How does an antibody grip a surface where opposite charges sit beside exposed greasy side chains? The target, a DUF6508 domain-containing protein from Stenotrophomonas, poses this problem by mixing arginines and glutamates with aromatic rings and methionine. All structures and binding outcomes here come from computation, not experiment.

Target sequence: MTLEPHLTREQLDCFIEYATSVLRSREAGQDVSPALEEFLAAVYAKGFVVPYDWISAYALHARDLEDAALLQSMDLDAFRRAAITHLRMDRFSEGHLKHLLQTGYFAAMAERARQLRTTLRGTP

Starting antibody Fv: VH: QVQLVQSGAEVKKPGASVKVSCKVSGYTFTNYPMHWVRQAPGKGLEWMGGFEFGDIGKIYAQKFQGRVTMTEDTSTDTAYMELSSLRSEDTAVYYCATTFKSPDGGKRISPWGRGTLVTVSS VL: QSALTQPPSASGSPGQSVTISCTGTSSDVLGKSPVSWYQQHPGKAPKLMIYEDSKRPSGVPDRFSGSKSGNTASLTVSGLQAEDEADYYCSSFDLSELAMVFGTGTKVTVL

Predicted structure:
């Protein structure tokens, strides 16, 4: 069942923009914490994150949720569910998104978001 | 000024339930979780669980699974923790706490309630 | 049992330094999650002193410092003062248990 309200192009664009900023901060060798805080604040404020039983999802599928190969096969709704799970987890496990940066999963999320964004364009 | 104001002390008998409240004032913090932590007299800190306001996901520590329920009333900015089937070892001070980025400087701050003493005695 | 072990006590004279260790029973806690440190005076709520291994909240003096290497975190209190006499707890998140964990606690005494 698709999460409601449905993900908008603007919400996905927000995710991509701020995730890209985090990745650029890491590439520059900077402390990524300010960029991660801005990313979290922006995606929450834009309404990307909606109520979802992410805890049950994590308990059942923890290995799959950090598997970049499975991320590449996710449709928009599956991607949103996975992303929400990681965003919520970072609130409880401070440093979770930093861990995903270190493993390359965060970069894979940003790339998947970009791929999915191209499927939503109504004009080129 | 962020404040977490907790309900008053309670005395309960074994087998009863207790519901502690935590009202947040001075900041809207829908982007940050609320935690419940208890401390038995002379003992250390013990995390019970947490949640974000408006989220359906609650994390309960394994030890309290089946006995703890965390709820909220977003219209009053109040969090609740209910612990059932009380035992004498549940005698403790119960704290609510959160953490968020300071409006003034971007550093984290972590306000805690003053605690609610729950005494379980026969 | 706590997944984070601290010494039960530590002491120092005014002006000296005290270092408190916090060791995970498994490398999956401190090796994967950052550590926070809390100070608690008798009858008071805990106060956050260190987050993300080594960062200080506003209002925490720089004589409090934190570090983490492998499965061990440390809190150092330099220039020890009488008001530093308190209980100190490390804390982190255990991903395998989906739970925040507090260390066993250390009572610091200023001699």
């Amino acid at each position: 069942m698709t999460l409601e309200p449905h993900l908008t192009r603007e919400q996905l664009d927000c995710f991509i923009e701020y995730a890209t900023s985090v990745l650029r901060s890491r590439e520059a060798g900077q402390d990524v914490s300010p960029a991660l805080e801005e990313f979290l604040a922006a995606v929450y404020a834009k309404g990307f994150v909606v109520p979802y039983d992410w805890i049950s999802a994590y308990a059942l599928h923890a290995r799959d949720l950090e598997d970049a190969a499975l991320l590449q096969s996710m449709d928009l709704d599956a991607f949103r569910r996975a992303a929400i799970t990681h965003l919520r987890m970072d609130r409880f496990s401070e440093g979770h998104l930093k861990h995903l940066l270190q493993t390359g999963y965060f970069a894979a999320m940003a790339e998947r978001a970009r791929q999915l964004r191209t499927t939503l364009r109504g004009t080129p | 000024q962020v404040q977490l104001v907790q309900s008053g002390a309670e005395v309960k008998k074994p087998g009863a339930s207790v519901k502690v409240s935590c009202k947040v004032s001075g900041y809207t913090f829908t982007n940050y979780p609320m935690h419940w932590v208890r401390q038995a007299p002379g003992k250390g800190l013990e995390w019970m669980g947490g949640f974000e306001f408006g989220d359906i996901g609650k994390i309960y520590a394994q030890k309290f699974q089946g006995r703890v329920t965390m709820t909220e009333d977003t219209s009053t900015d109040t969090a609740y923790m209910e612990l059932s089937s009380l035992r004498s070892e549940d005698t403790a001070v119960y704290y609510c706490a959160t953490t968020f980025k300071s409006p003034d400087g971007g550093k984290r701050i972590s306000p805690w309630g003053r605690g609610t003493l729950v005494t379980v005695s026969s | 049992q706590s997944a984070l072990t601290q010494p039960p006590s530590a002491s120092g004279s005014p002006g000296q330094s005290v270092t408190i260790s916090c060791t995970g029973t498994s490398s999956d806690v401190l090796g994967k999650s950052p550590v926070s440190w809390y100070q608690q005076h008798p009858g008071k709520a805990p106060k956050l002193m260190i987050y993300e291994d080594s960062k200080r909240p506003s209002g925490v003096p720089d004589r409090f410092s934190g570090s983490k290497s492998g499965n061990t975190a440390s809190l150092t209190v330099s220039g020890l003062q009488a008001e530093d006499e308190a209980d100190y707890y490390c804390s982190s998140f255990d991903l395998s248990e989906l739970a925040m964990v507090f260390g066993t606690g250390t009572k610091v005494t200023v001699l």

Numbering runs sequentially along each chain. Antibody residues are marked heavy or light, and the parent is the best design so far.

## Trial 1: heavy 57

Does the heavy Gly57Ala variant gain or lose predicted affinity? It gains affinity. Glycine in this CDR-H2 position only grazes target Tyr52, Trp54 and Ile55, whereas alanine packs against Trp54 and Ile55. The methyl group probably fills a little hydrophobic space. This variant becomes the parent.

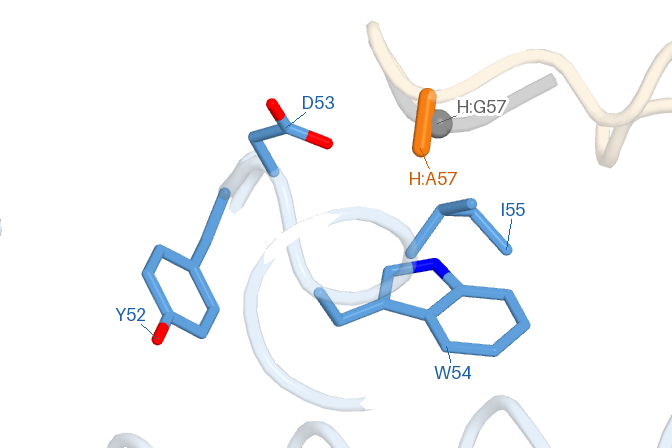
Heavy Gly57Ala near target Trp54 and Ile55, with the old side chain gray, the new one orange and target residues blue. Dashes in these pictures mark polar contacts in a single prediction; only those that persist from model to model count as bonds in the text.

## Trial 2: heavy 101

What happens to predicted binding with heavy Lys101Tyr? It is roughly unchanged. Lysine and tyrosine both rest against target Glu37, suggesting that this CDR-H3 position can do without a positive charge. The parent stays.

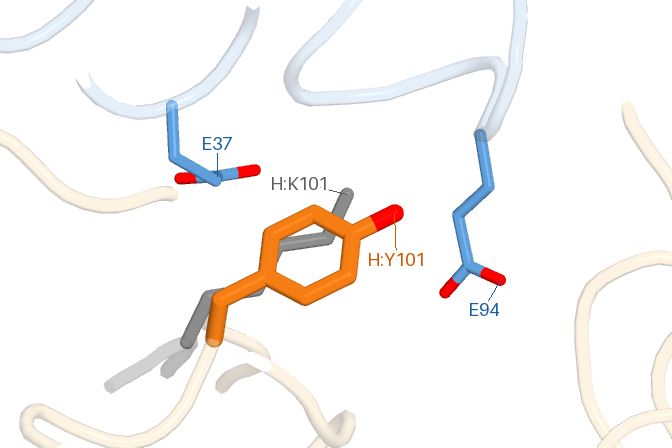
Heavy Lys101Tyr with target Glu37 and Glu94.

## Trial 3: heavy 52

Is heavy Glu52Leu bad news for binding? No, the prediction is about neutral. This CDR-H2 glutamate forms salt bridges with target Arg88 and Arg91 and a hydrogen bond to Tyr44. Leucine gives these up but still packs on the arginines and reaches target Phe92, while heavy Asn31 gains a hydrogen bond to Arg88. The new contacts may offset the lost ones. The parent keeps glutamate.

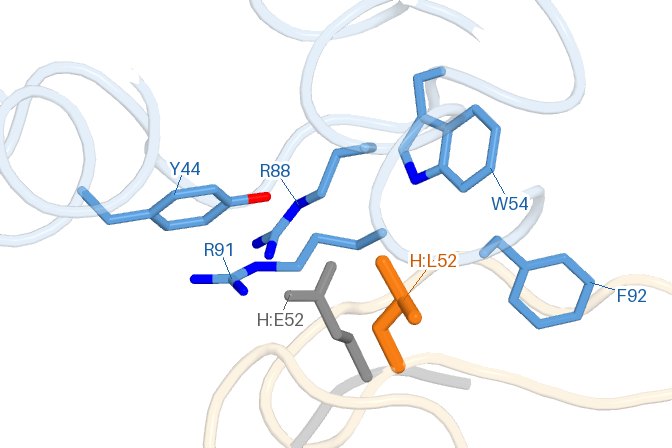
Heavy Glu52Leu among target Tyr44, Arg88, Arg91 and Phe92.

## Trial 4: heavy 101

Would you expect heavy Lys101Ser to help engage the target? No, modelled engagement seems unaffected. Serine preserves lysine's contact with target Glu37 and adds a hydrogen bond to it. That bond may be worth little because water competes for such polar groups. Lysine stays.

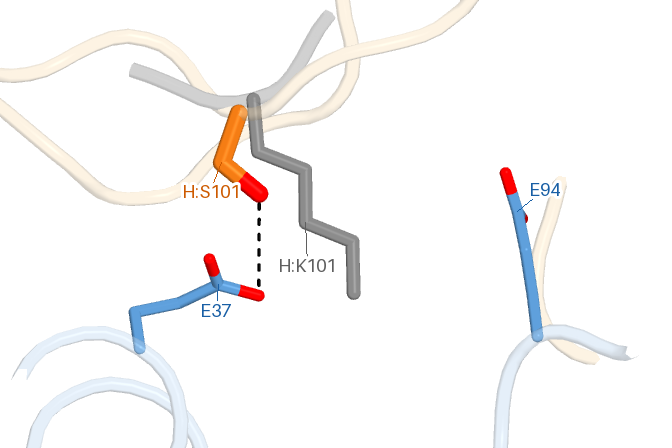
Heavy Lys101Ser with target Glu37 and Glu94.

## Trial 5: heavy 32

Would heavy Tyr32Arg hurt the antibody's hold? No, it is predicted to have little effect. The CDR-H1 tyrosine only brushes target Arg91, and arginine puts a like charge nearby. Perhaps the side chains have room to avoid each other. The parent is unchanged.

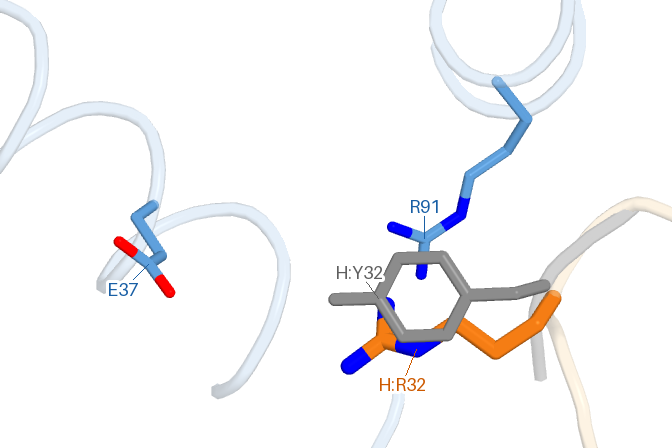
Heavy Tyr32Arg with target Glu37 and Arg91.

## Trial 6: heavy 50, 51 and 101

Does heavy Gly50Leu + heavy Phe51Leu + heavy Lys101Arg raise or lower predicted affinity? It lowers it sharply. In the parent, heavy Gly50 and Phe51 lie at the fringe of target Phe92, and heavy Lys101 meets Glu37. The variant has no reliable modelled placement, so contacts cannot explain the loss or single out a substitution. The set is dropped.

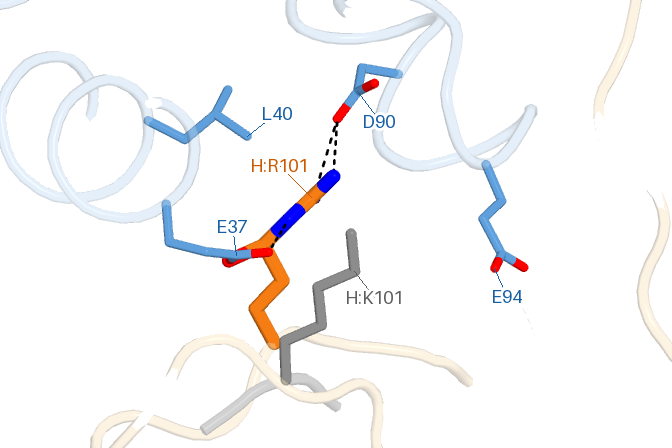
Heavy Lys101Arg with target Glu37, Leu40, Asp90 and Glu94.

## Trial 7: light 95

How does predicted binding respond to light Leu95Phe? It stays about level. Leucine in CDR-L3 packs on target Met89, and the larger ring also reaches Tyr58 and Ser93. There seems to be room for an aromatic group, though wider contact brings no clear benefit. Leucine remains.

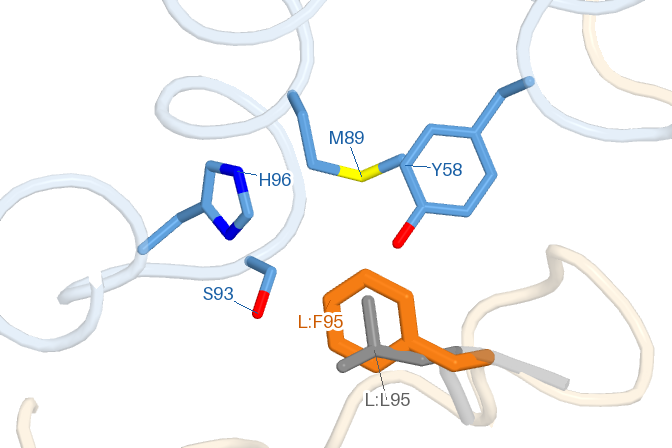
Light Leu95Phe near target Tyr58, Met89, Ser93 and His96.

## Trial 8: heavy 108

Does heavy Arg108Tyr spell trouble? Yes, predicted binding suffers badly. The CDR-H3 arginine packs on target Glu94 and forms a salt bridge with it, while tyrosine hardly reaches it. Heavy Glu52 also loses its hydrogen bond to target Tyr44. Gains elsewhere, including a salt bridge from heavy Lys107 to target Asp90, do not compensate. Glu94 probably favors a positive partner here, and arginine is kept.

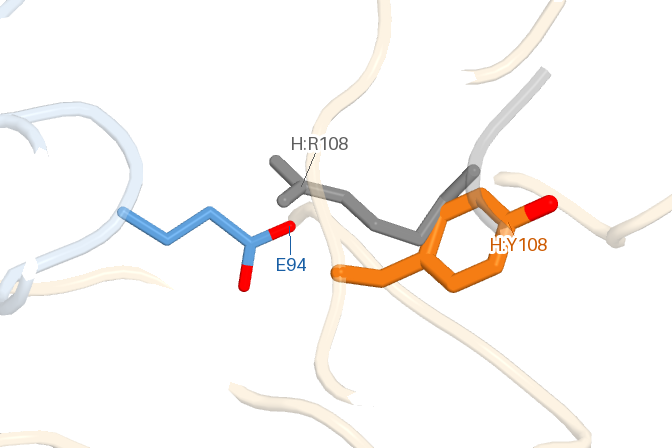
Heavy Arg108Tyr beside target Glu94, with the old binder laid onto the new pose.

## Trial 9: heavy 52

Should heavy Glu52Arg help engagement? No, it is predicted to hinder it severely. The variant cannot be placed with confidence, so its contacts are unknown. Glutamate pairs with target Arg88 and Arg91, and since neutral leucine is tolerated, repulsion or crowding is a likelier cause than lost salt bridges alone. The parent stands.

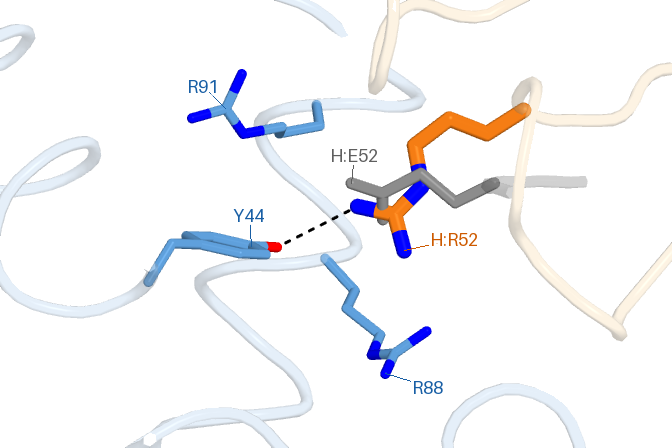
Heavy Glu52Arg with target Tyr44, Arg88 and Arg91.

## Trial 10: light 34

Would light Pro34Asn weaken the grip? No, it is predicted to help. The CDR-L1 proline lies against target Glu94 and Gly95 but has no backbone NH to donate. Asparagine keeps the Glu94 contact and makes a backbone-to-backbone hydrogen bond with it, a plausible source of the gain. Heavy Glu52 also picks up packing on target Phe92, while heavy Arg108 stops packing on Glu94. This variant is the new parent.

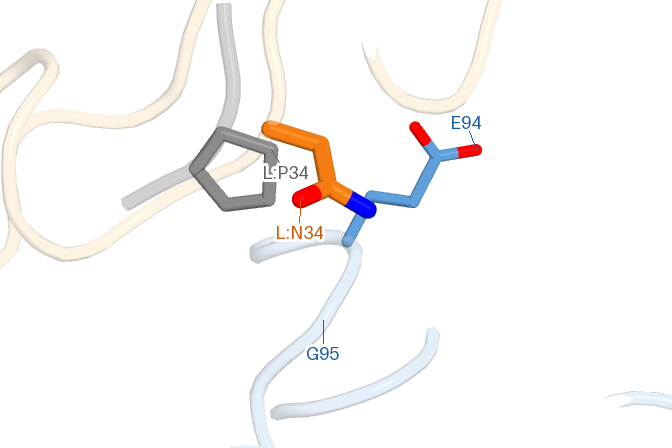
Light Pro34Asn beside target Glu94 and Gly95.

## Trial 11: heavy 31, 33 and 101

Does heavy Asn31Glu + heavy Pro33Tyr + heavy Lys101Arg gain or lose predicted affinity? It loses a great deal. Heavy Asn31 packs on target Tyr44 and makes a backbone hydrogen bond with Arg91, whereas glutamate finds no lasting contact. Heavy Tyr33 retains proline's packing on target Arg91 and Phe92, and heavy Arg101 retains lysine's salt bridge to Glu37. Light Glu52, however, loses its packing and backbone hydrogen bond at target Glu94. Blame cannot be assigned to one substitution, and none is kept.

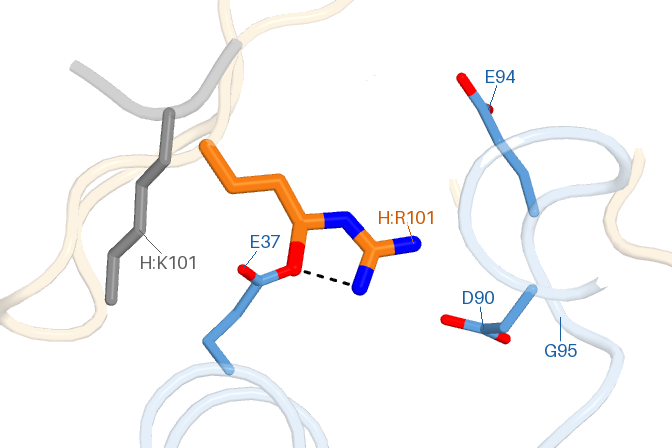
Heavy Lys101Arg with target Glu37, Asp90, Glu94 and Gly95.

## Trial 12: heavy 50 and 54, light 52

What happens with heavy Gly50Tyr + heavy Gly54His + light Glu52Asn? Predicted binding gets weaker. Where the glycines made only glancing contact, heavy Tyr50 packs on target Phe92 and heavy His54 makes a backbone hydrogen bond with Arg88. Light Asn52 removes a like charge near target Glu37 and Glu94, but also gives up packing and a backbone hydrogen bond at Glu94. Heavy Asn31 and Glu52 lose contacts with target Tyr44, and heavy Pro33 comes off Phe92. Added bulk may displace established contacts, though the effects cannot be separated. The parent stays.

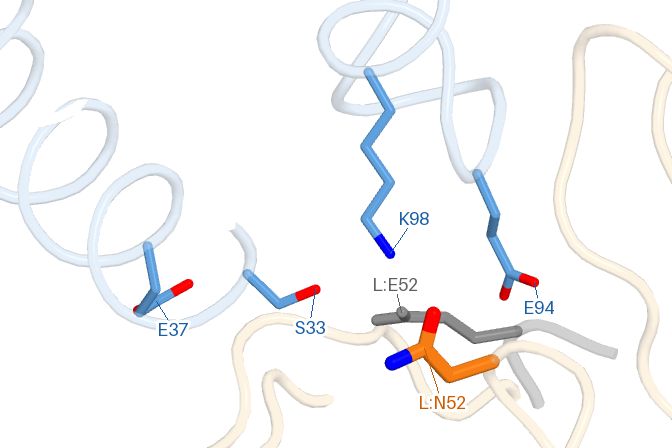
Light Glu52Asn with target Ser33, Glu37, Glu94 and Lys98.

## Trial 13: heavy 58 and 102, light 95

Is heavy Lys58Arg + heavy Ser102Asp + light Leu95Tyr bad news? No, predicted binding rises. Heavy position 58 only skims target Ile55 either way, and heavy position 102 has no persistent contact before or after. Light Tyr95 trades leucine's contact with target Met89 for packing on Tyr58, Ser93 and His96, with hydrogen bonds to Ser93 and His96. Phenylalanine's neutral result in an earlier parent hints that the hydroxyl matters, but tyrosine is never tested alone. All three substitutions carry forward.

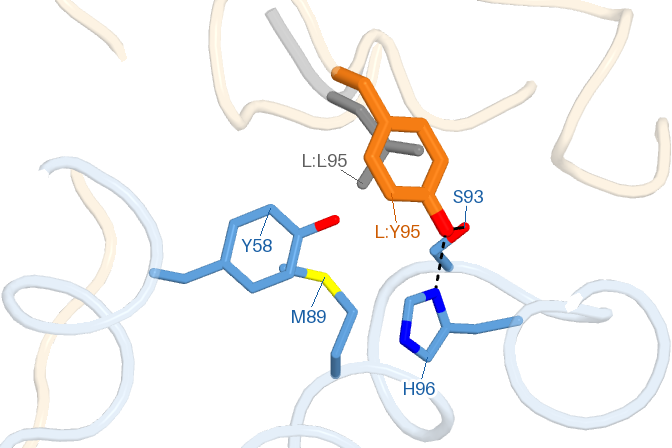
Light Leu95Tyr near target Tyr58, Met89, Ser93 and His96.

## Trial 14: heavy 31

Would you expect heavy Asn31Tyr to help? No, predicted engagement is about the same. Tyrosine loses the CDR-H1 asparagine's packing on target Tyr44 and backbone hydrogen bond with Arg91, which it now only grazes. The contacts do not explain why this costs so little. Asparagine stays.

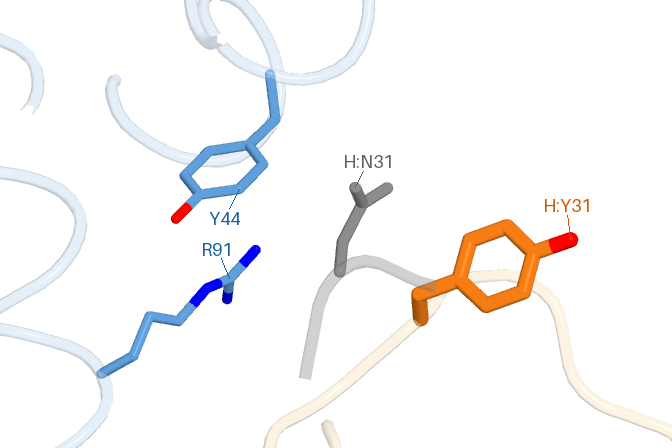
Heavy Asn31Tyr with target Tyr44 and Arg91.

## What the target wants

The best design comes from trial 13 and carries heavy Gly57Ala + heavy Lys58Arg + heavy Ser102Asp + light Pro34Asn + light Leu95Tyr. Its predicted binding is far better than at the start, and its interface is modelled with confidence.

Final sequence: VH: QVQLVQSGAEVKKPGASVKVSCKVSGYTFTNYPMHWVRQAPGKGLEWMGGFEFGDIARIYAQKFQGRVTMTEDTSTDTAYMELSSLRSEDTAVYYCATTFKDPDGGKRISPWGRGTLVTVSS VL: QSALTQPPSASGSPGQSVTISCTGTSSDVLGKSNVSWYQQHPGKAPKLMIYEDSKRPSGVPDRFSGSKSGNTASLTVSGLQAEDEADYYCSSFDYSELAMVFGTGTKVTVL

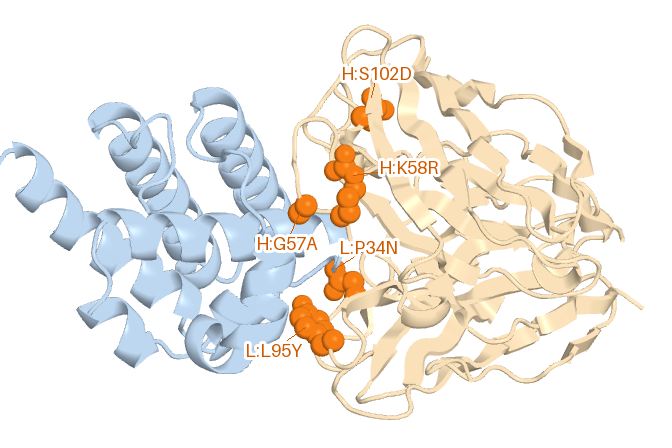
The final complex, with the target pale blue, the binder pale orange and side chains that differ from the start as orange spheres.

The predictions favor nonpolar cover for target Trp54, Ile55 and Phe92, supplied by a small alanine at heavy 57 and by heavy Pro33, heavy Ile59 and light Phe93, the last three never varied alone. Target Arg88 and Arg91 suit acidic partners, heavy Glu52 and Asp55, although leucine serves about as well at heavy 52.

Around target Glu94, the models favor a backbone hydrogen-bond donor such as asparagine at light 34. They also prefer arginine to tyrosine at heavy 108, though that arginine shows no contact in the final model. Tyrosine at light 95 appears to suit target Ser93 and His96, with the caveat that it arrives alongside other substitutions.

Heavy 31, 32 and 101 tolerate the single substitutions tried without clear gain. The predictions argue against arginine at heavy 52, and suggest caution with the combinations that enlarge heavy Gly50 or include heavy Lys101Arg, where no individual cause is established.